# Reading a binder interface, one mutation at a time

The target is a putative auto-transporter adhesin head GIN domain-containing protein from Alistipes putredinis; the sequence shown may be one domain of it. The binder is a minibinder of 93 residues.

Target sequence: MQNLVKASFIISGGSHAKISATCDTASIECSGGSELTLTGASANANIICSGGSRCYAYDFATETATVDISGGSDLEITVTGSLTGDNSGGSHIRYKGTPSYMNINNTGGSTTAAAE

Starting binder sequence: DESYVPLPEIKFTNGNPIDIDITYPDGSKLKIRISPESKDSISFLAEYKGKSLLLIFDKDGKIIKEKQKADDNDEDIKSIKKQIEEQYKKQNQ

Here is the predicted structure of the unmutated complex.
Amino acid sequence: MQNLVKASFIISGGSHAKISATCDTASIECSGGSELTLTGASANANIICSGGSRCYAYDFATETATVDISGGSDLEITVTGSLTGDNSGGSHIRYKGTPSYMNINNTGGSTTAAAE
Amino acid sequence: DESYVPLPEIKFTNGNPIDIDITYPDGSKLKIRISPESKDSISFLAEYKGKSLLLIFDKDGKIIKEKQKADDNDEDIKSIKKQIEEQYKKQNQ
């Protein structure tokens, strides 16, 4: 598949989606109890999960991920370089890969942990 | 040699609308909104380079409505339509 420059996906309101994409930059927003399964790859990923949403992206390899996870949401992700952002409201981040840089601000009883 | 507007592979289930925005290397953009139209039908509204395509599918994967703002033989719209049909047919096997 031809690489896209930017791909943006907005899933809300209890929607369930499976998406396969290879792009330079992926922008994902999941909210309202929605679920996304993401496969493929990117150089950069910006991921926002809120309202009890779930993003399953172990099969989506990204070099640089910036995340904002809140409201009891769950993120699964594979990161090869950098994982940064905020994790709040009792939310959970599980990551695969061995990022060389990590800076996640965990608040409100939230957790970030390696899955391997 | 024909126009080809590559779309990401999308498989979806019931729910509220899904919004998809794609930027291509030449700077052009594709916007797709996937929405329920009724209990048993779903719509795809695509916008690309000032052109648009609306497709409504029934629960069996048949197109029950099609509307375009483009020339009848627009190659970009043909590419987008073909890919949406192919993906949706796979989903409703």

Every structure here, and every verdict on binding, is computed from predicted complexes, not measured. Whether any of these designs really binds is unknown.

## The site

What does the binder face? Mostly strands. The target offers two stretches, Leu4 to Ser12 and His16 to Ser20, joined by a loop at Gly13 to Ser15. Greasy side chains (Leu4, Ala7, Phe9, Ile11) sit among polar ones.

The binder answers with two strands of its own. Its strand 1, residues 9 to 13, pairs backbone to backbone with the target's Ser20, Lys18 and His16. Its strand 2 pairs with the target's Ile10, Ser8, Lys6 and Val5, while binder residues Ile18, Ile20, Ile22 and Tyr24 rest on the greasy patches. Between the strands, binder Asn16 lies by the target loop.

In each round, mutations are made to the best design so far, the baseline. Try to guess each answer before reading it.

## Ile18 to Phe, Ile20 to Glu

In the binder's strand 2, Ile18 rests on the target's Ile11 and Ile20 on its Phe9. One becomes a large aromatic, the other an acid. Is the Ile18 to Phe, Ile20 to Glu variant a weaker or stronger partner for the target?

Result: Much weaker, the prediction says, and the baseline stands. Neither new side chain is placed reliably against the target. A charged Glu facing greasy Phe9 is a likely problem, but the two changes came together, so the blame can't be divided.

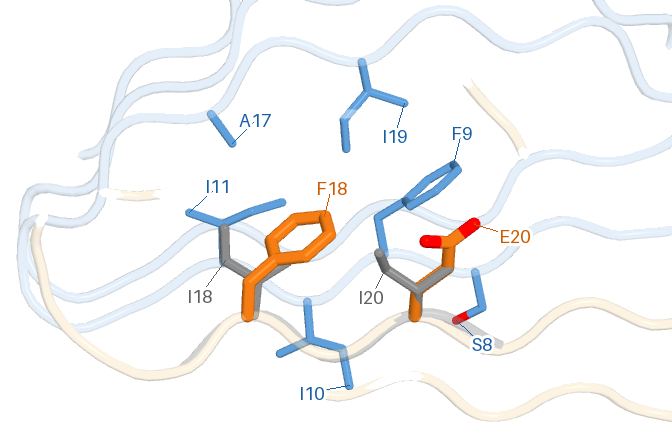
Ile18 to Phe and Ile20 to Glu, with the old side chains in gray, the new ones in orange and target residues including Phe9 and Ile11 in blue. Here and below, any dashes link polar atoms that lie close in one sampled model; the text counts only contacts that most of the models share.

## Glu9 to Ala, Asn16 to Gln

Binder Glu9 pairs through its backbone with the target's Ser20. Binder Asn16 leans on Gly13, and its backbone hydrogen-bonds to Ser15. Does binding survive Glu9 to Ala with Asn16 to Gln intact?

Result: Yes, intact by prediction, with no real gain, so the baseline is unchanged. Both backbone links remain, and Gln16 touches the target's Ser12 as well as Gly13. Gln keeps the polar character of Asn, which probably helps it fit here.

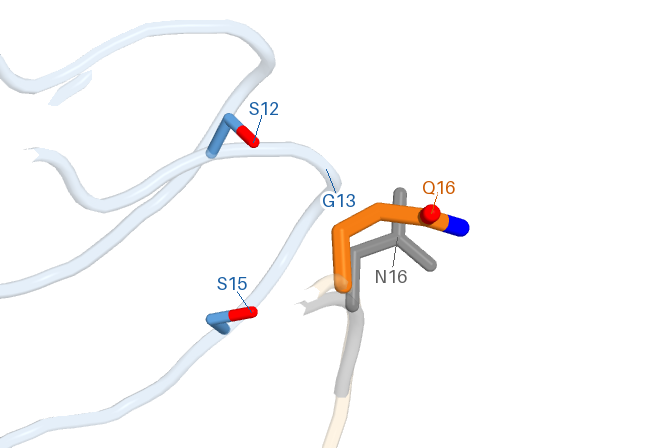
Asn16 to Gln beside the target's Ser12, Gly13 and Ser15.

## Asn16 to Gly, Asp21 to Glu

Asn16 is still in the baseline, touching Gly13 and Ser15. Binder Asp21, further along strand 2, pairs through its backbone with the target's Ser8. I wonder if you could help me understand the effect of Asn16 to Gly and Asp21 to Glu on how well the binder recognises the target.

Result: Recognition is predicted to improve plainly, and both mutations join the baseline. Gly16 gives up the contact with Gly13 but keeps its backbone bond to Ser15, and Glu21 still pairs with Ser8. Elsewhere, binder Phe12 settles on the target's Ala17, while Thr13 loses a side-chain hydrogen bond to the backbone of His16. These mixed contacts don't clearly explain the gain, and neither mutation can claim it alone.

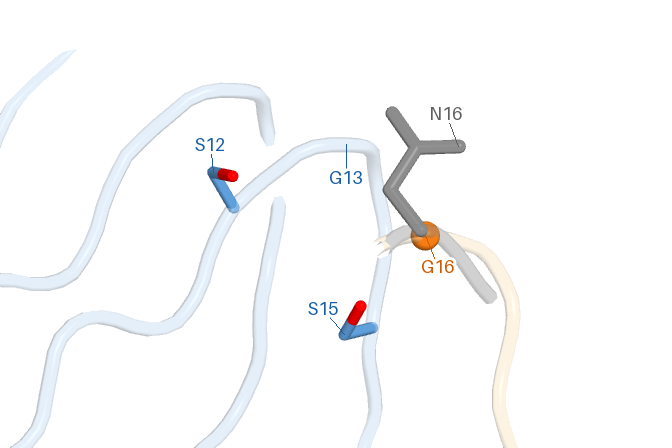
Asn16 to Gly near the target's Ser12, Gly13 and Ser15.

## Glu9 to Gln

Binder Glu9, at the start of strand 1, pairs through its backbone with the target's Ser20. Gln is nearly the same size but uncharged. Judge the Glu9 to Gln variant: does binding to the target drop?

Result: Yes, a plain drop is predicted, and Glu9 stays. Yet the backbone pairing with Ser20 is still there, so the contacts don't explain the loss. Nor does the missing charge suffice as a reason, since Ala9 was tolerated earlier, alongside another change.

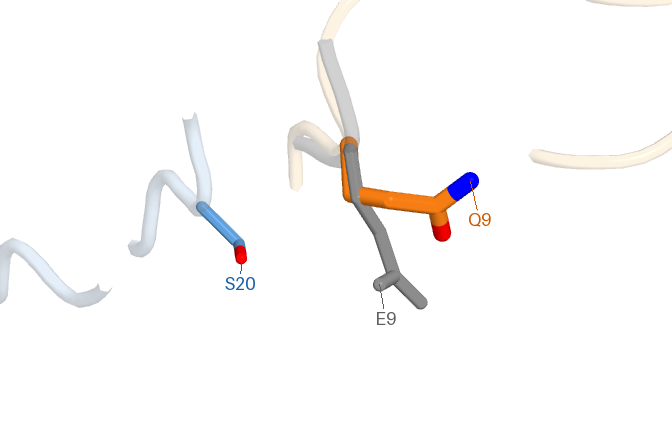
Glu9 to Gln beside the target's Ser20.

## Gly16 to Leu, Ile18 to Leu

Binder Gly16 hydrogen-bonds through its backbone to the target's Ser15, and binder Ile18 rests on Ile11. Both become Leu. Is this double variant a weaker or stronger partner for the target?

Result: Much weaker, according to the prediction; the baseline holds. Surprisingly, the listed contacts survive: Leu16 keeps the bond to Ser15 and Leu18 still meets Ile11. One possible reason is that a bulky, greasy side chain at 16 suits this polar loop poorly, but Leu18 may share the fault.

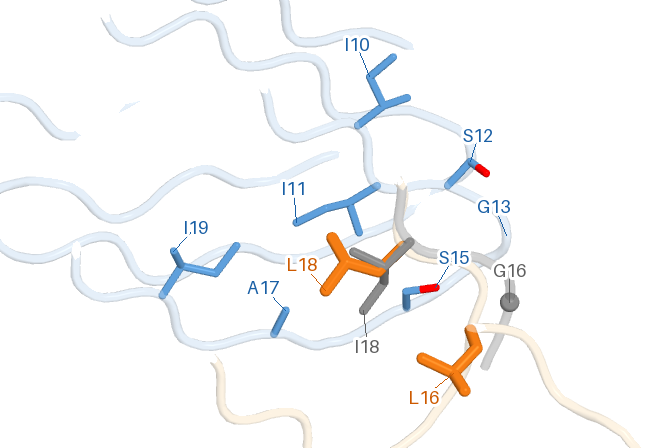
Gly16 to Leu and Ile18 to Leu, with the target's Ile11, Ser12, Gly13 and Ser15 among the residues drawn.

## Ile20 to Leu

Binder Ile20 lies against the target's Phe9. Leu has the same atoms in a different branching. Does binding survive Ile20 to Leu intact?

Result: Yes, predicted binding is essentially unchanged, and Ile20 remains in the baseline. Leu20 also rests on Phe9. The likely reason is simple: one greasy side chain of equal size replaces another.

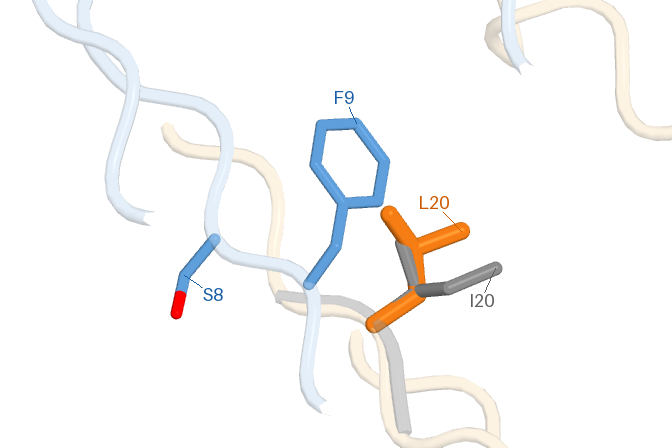
Ile20 to Leu against the target's Ser8 and Phe9.

## Leu7 to Thr, Phe12 to Leu

Binder Leu7 sits in the loop before strand 1 and has no steady contact with the target. Binder Phe12, in strand 1, covers the target's Ala17. I wonder if you could help me understand the effect of Leu7 to Thr and Phe12 to Leu on how well the binder recognises the target.

Result: Recognition is predicted to suffer badly, so neither mutation is kept. Leu12 only grazes His16 and Ala17, and Thr7 finds no steady contact. New contacts from binder Thr13 and Asn14 to His16 don't rescue the design. Losing the broad aromatic face of Phe12 may contribute, though Thr7 could matter too.

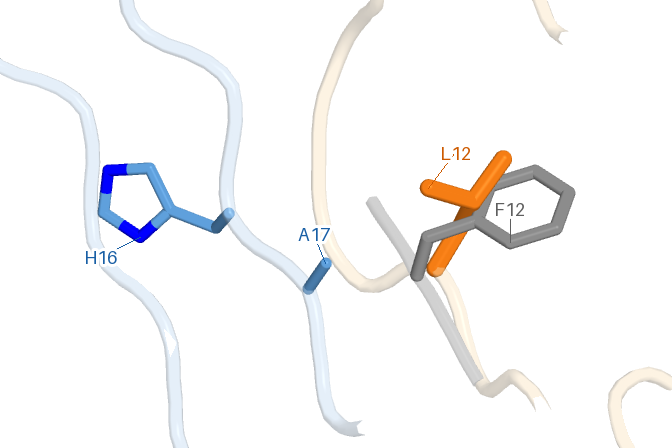
Phe12 to Leu near the target's His16 and Ala17.

## Pro8 to His, Ile18 to Val

Binder Pro8, in the loop, touches the target's Phe9, and binder Ile18 touches Ile11. Judge the Pro8 to His, Ile18 to Val variant: does binding to the target drop?

Result: Yes, a large drop is predicted, and the baseline stays put. The model can't place either new residue dependably. His is more polar than Pro and Val is smaller than Ile, so greasy contact is probably reduced at both places; which one matters more is unresolved.

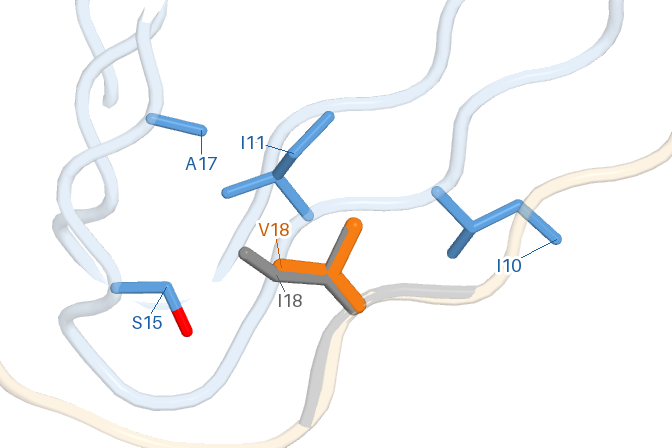
Ile18 to Val near the target's Ile10, Ile11, Ser15 and Ala17.

## Leu7 to Glu, Ile20 to Leu

Here is Ile20 to Leu again, now with an acid in place of Leu7, the loop residue without a steady target contact. Ile20 itself rests on the target's Phe9. Is this variant a weaker or stronger partner for the target?

Result: Much weaker, by prediction, and it is set aside. Leu20 still meets Phe9, while Glu7 merely brushes Ser20. Binder Pro8, Ile10 and Phe12 lose their contacts with the target's Phe9, Ile19 and Ala17. Leu20 alone made little difference, so suspicion falls on Glu7, perhaps because a charge replaces a greasy side chain.

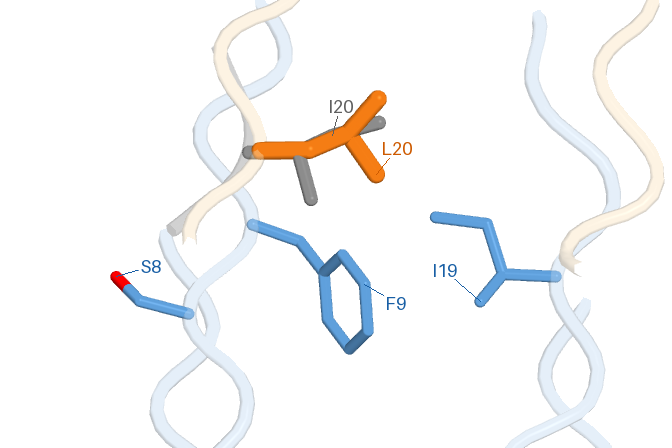
Ile20 to Leu with the target's Ser8, Phe9 and Ile19.

## Ile10 to Leu, Phe12 to Tyr

In the binder's strand 1, Ile10 rests on the target's Ile19 and Phe12 on Ala17. Does binding survive Ile10 to Leu with Phe12 to Tyr intact?

Result: Yes, the prediction is about level with the baseline, which is kept. Leu10 still covers Ile19. Tyr12 loses Ala17 and only skims His16, yet little is lost overall. Both swaps are conservative: greasy for greasy, aromatic for aromatic.

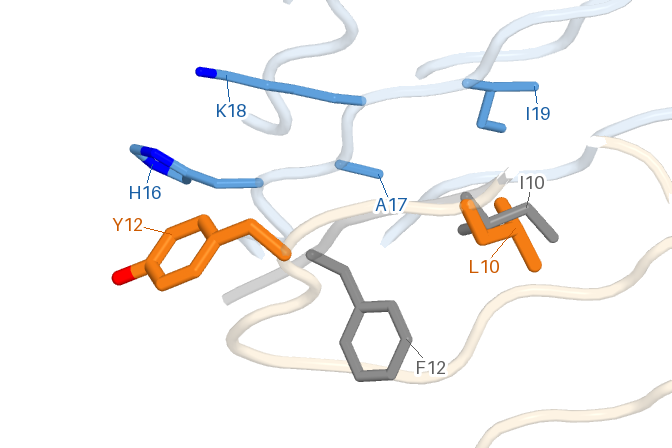
Ile10 to Leu and Phe12 to Tyr near the target's His16, Ala17, Lys18 and Ile19.

## Phe12 to Gln, Gly16 to Met

Binder Phe12 covers the target's Ala17; binder Gly16 bonds through its backbone to Ser15. I wonder if you could help me understand the effect of Phe12 to Gln and Gly16 to Met on how well the binder recognises the target.

Result: Recognition is predicted to suffer severely, and the baseline remains. Neither Gln12 nor Met16 gets a trustworthy position. Gln lacks the aromatic ring of Phe and Met adds greasy bulk at the loop; either could hurt, and the pair doesn't separate them.

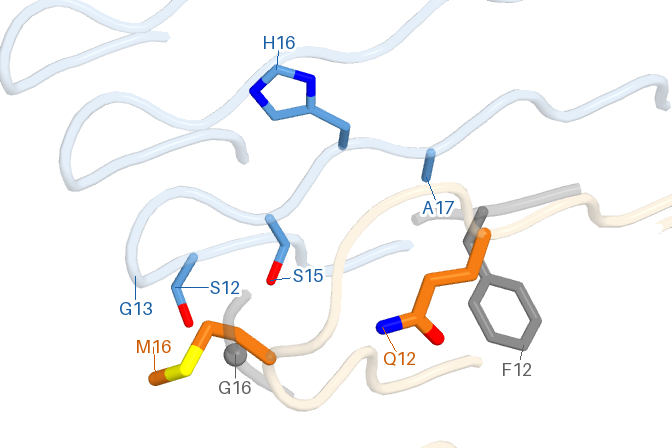
Phe12 to Gln and Gly16 to Met, with the target's Ser12, Gly13, Ser15, His16 and Ala17.

## Lys11 to Tyr, Thr13 to Glu

Binder Lys11 and Thr13 pair through their backbones with the target's Lys18 and His16. Judge the Lys11 to Tyr, Thr13 to Glu variant: does binding to the target drop?

Result: No, it is predicted to climb plainly, and both mutations enter the baseline. The backbone pairing holds, and now Tyr11 lies on Lys18 and Glu13 on His16. Binder Asn14 also touches His16, though Phe12 leaves Ala17. Removing a positive charge opposite the target's positive Lys18 plausibly helps, but the credit belongs to the pair.

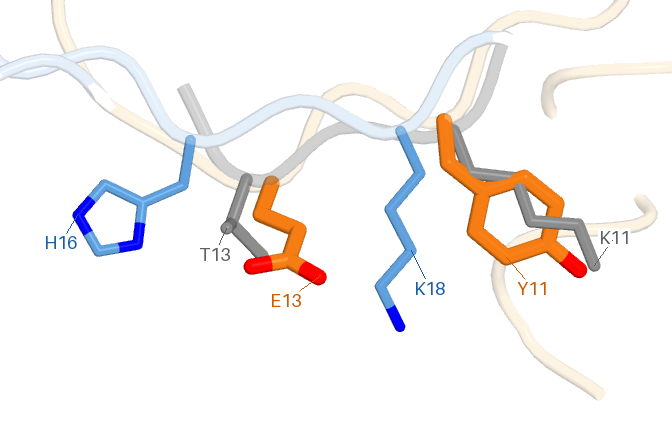
Lys11 to Tyr and Thr13 to Glu beside the target's His16 and Lys18.

## Leu7 to Ile, Asp19 to Val

Binder Leu7 has no steady target contact. Binder Asp19, in strand 2, pairs through its backbone with the target's Ile10 and also touches its side. Is this variant a weaker or stronger partner for the target?

Result: Apparently neither, so far as the prediction shows, and the baseline carries on. Val19 keeps the backbone pairing but not the side contact, while binder Pro8 gains one with the target's Ala21. The surviving backbone link may be what counts at 19.

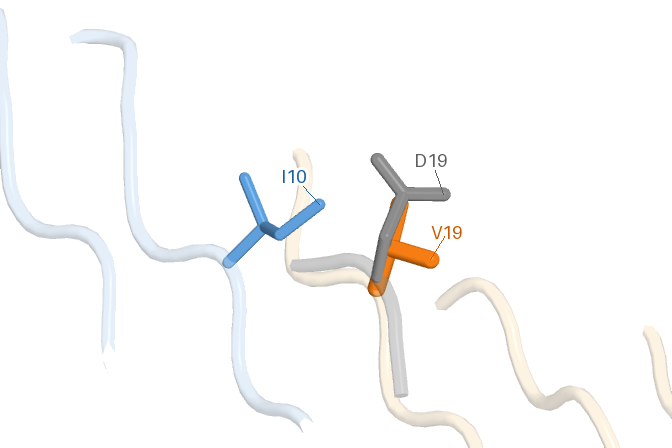
Asp19 to Val beside the target's Ile10.

## Glu13 to Ser, Glu21 to Phe

Binder Glu13 pairs with and leans on the target's His16; binder Glu21 pairs through its backbone with Ser8. Does binding survive Glu13 to Ser with Glu21 to Phe intact?

Result: Yes, it is predicted to hold level, and the baseline is unaltered. Both backbone pairings persist. Phe21 adds contact with Ser8 and binder Thr23 with Val5, while binder Asn14 loses its links to His16. These gains and losses may roughly cancel.

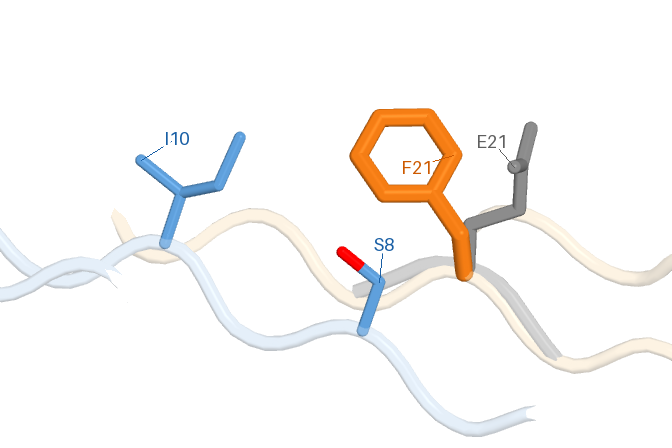
Glu21 to Phe near the target's Ser8 and Ile10.

## Tyr11 to Ile

Binder Tyr11 pairs with the target's Lys18 through its backbone and lies against its side chain. I wonder if you could help me understand the effect of Tyr11 to Ile on how well the binder recognises the target.

Result: Recognition is predicted to look essentially the same, and Tyr11 stays. Ile11 keeps both contacts with Lys18. An uncharged side chain that can cover Lys18 seems to be enough; the aromatic ring isn't obviously needed.

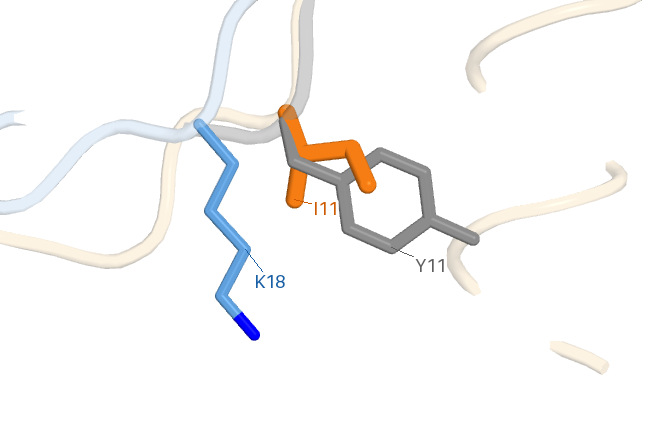
Tyr11 to Ile beside the target's Lys18.

## Glu13 to Phe, Asp19 to Glu

Binder Glu13 pairs with and touches the target's His16, and binder Asp19 does the same with Ile10. Judge the Glu13 to Phe, Asp19 to Glu variant: does binding to the target drop?

Result: No, it is predicted to hold steady, with no gain to carry forward. Phe13 gives up His16 for Ala17, and binder Phe12 takes up backbone pairing with Lys18. Glu19 keeps its backbone link to Ile10. Binder Pro17 shifts its backbone bond from Ser12 to Ser15. New contacts may offset those lost.

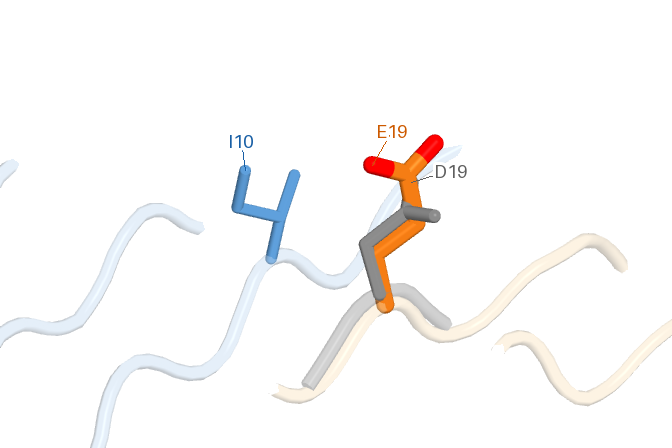
Asp19 to Glu beside the target's Ile10.

## Tyr11 to Leu

The same Tyr11, on the target's Lys18, now becomes Leu. Is the Tyr11 to Leu variant a weaker or stronger partner for the target?

Result: Apparently neither, on the computed evidence, and the baseline keeps Tyr11. Leu11 pairs with and covers Lys18 as before, though binder Pro17 loses its bond to Ser12 and Asp19 its side contact with Ile10. As with Ile11, an uncharged side chain seems to serve.

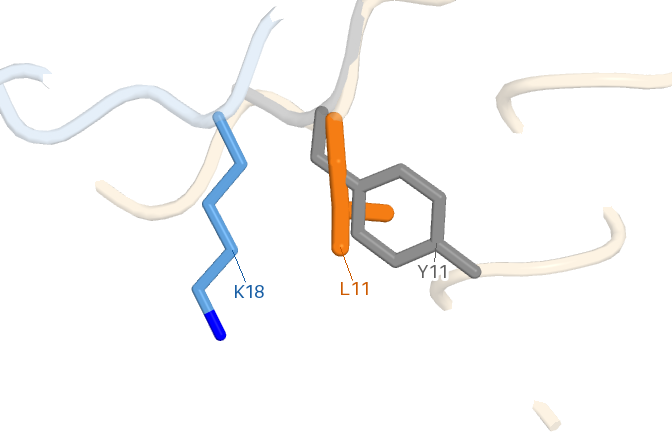
Tyr11 to Leu beside the target's Lys18.

## Asn14 to Ile

Binder Asn14, in the loop after strand 1, pairs through its backbone with the target's His16 and leans on it. Does binding survive Asn14 to Ile intact?

Result: Yes, and it plainly improves in the prediction; Ile14 joins the baseline. Ile14 itself only grazes Ser15, having lost the links to His16. Around it, though, binder Gly15 and Gly16 gain backbone bonds to Ser15 and Ser12, and Phe12 returns to Ala17, while Tyr11 moves off Lys18. The benefit is probably indirect, through these neighbours.

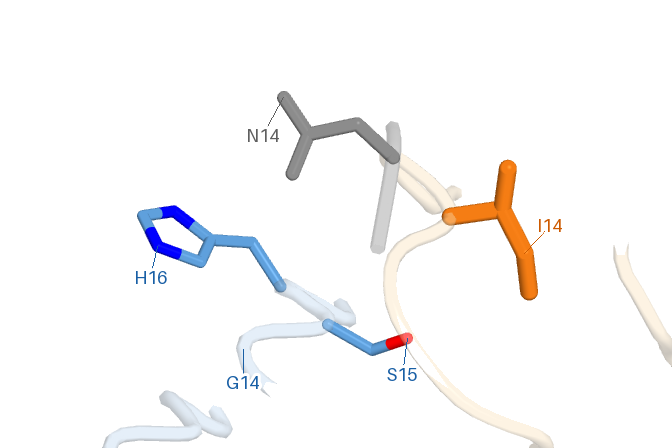
Asn14 to Ile near the target's Gly14, Ser15 and His16.

## Gly15 to Ala

Binder Gly15 bonds through its backbone to the target's Ser15. Ala adds one small methyl group. I wonder if you could help me understand the effect of Gly15 to Ala on how well the binder recognises the target.

Result: Recognition is predicted to stay essentially the same, and Gly15 is retained. Ala15 keeps the bond to Ser15 and touches Gly14, but binder Gly16 loses its backbone pairing with Ser12. One small gain may balance one small loss.

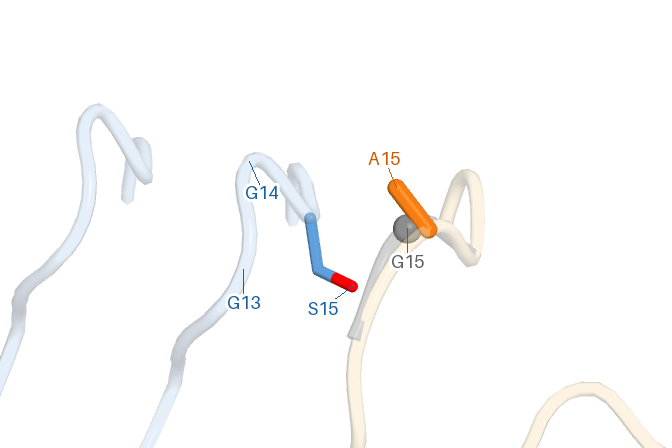
Gly15 to Ala beside the target's Gly13, Gly14 and Ser15.

## The best design

The overall best is the baseline after Asn14 to Ile. It carries Lys11 to Tyr, Thr13 to Glu, Asn14 to Ile, Asn16 to Gly and Asp21 to Glu, and is predicted to be far better than the start.

Final binder sequence: DESYVPLPEIYFEIGGPIDIEITYPDGSKLKIRISPESKDSISFLAEYKGKSLLLIFDKDGKIIKEKQKADDNDEDIKSIKKQIEEQYKKQNQ

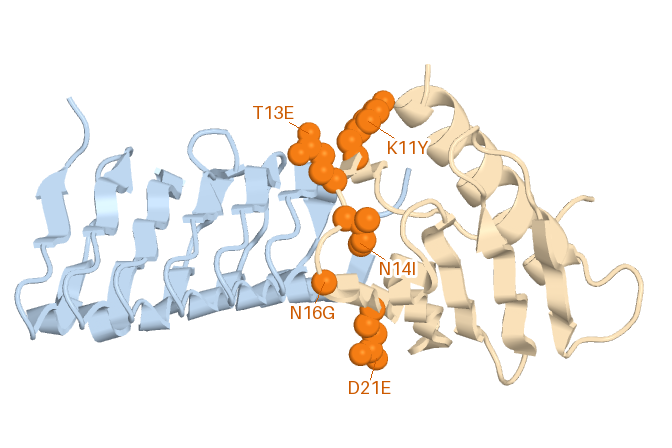
The whole final complex, with the target in pale blue, the binder in pale orange and the side chains that differ from the start as orange spheres.

## What this target wants from a binder

The predictions favor two binder strands that pair with the target's backbone, with greasy side chains over its greasy patches. At 18, keep Ile: Phe, Leu and Val all came with large predicted losses, though always beside another mutation. At 20, Ile or Leu serves against Phe9; Glu came with a large loss, again in a pair. Ile22 and Tyr24 cover Leu4 and were never tested.

On strand 1, position 12 favors an aromatic: Tyr was tolerated, while Leu and Gln appeared in much weaker pairs. Position 10 accepts Ile or Leu. At 11, Tyr, Ile and Leu look interchangeable, and an uncharged residue facing Lys18 seems a sensible choice. Position 9 is a puzzle, with Gln worse and Ala tolerated in a pair; keeping Glu is the cautious course.

Near the target's loop, Gly at 16 belongs to an improved pair, and Gln was tolerated there. Greasy Leu and Met are best avoided, with the caution that neither was tried alone. Ile at 14 is the one improvement seen in isolation, and 15 takes Gly or Ala.

Positions 13, 19 and 21 tolerate varied side chains, perhaps because much of their contact runs through the backbone. Finally, don't dismiss residues that barely meet the target: Thr or Glu at 7 and His at 8 all featured in much weaker designs, so a greasy 7 and Pro8 are the safer choices.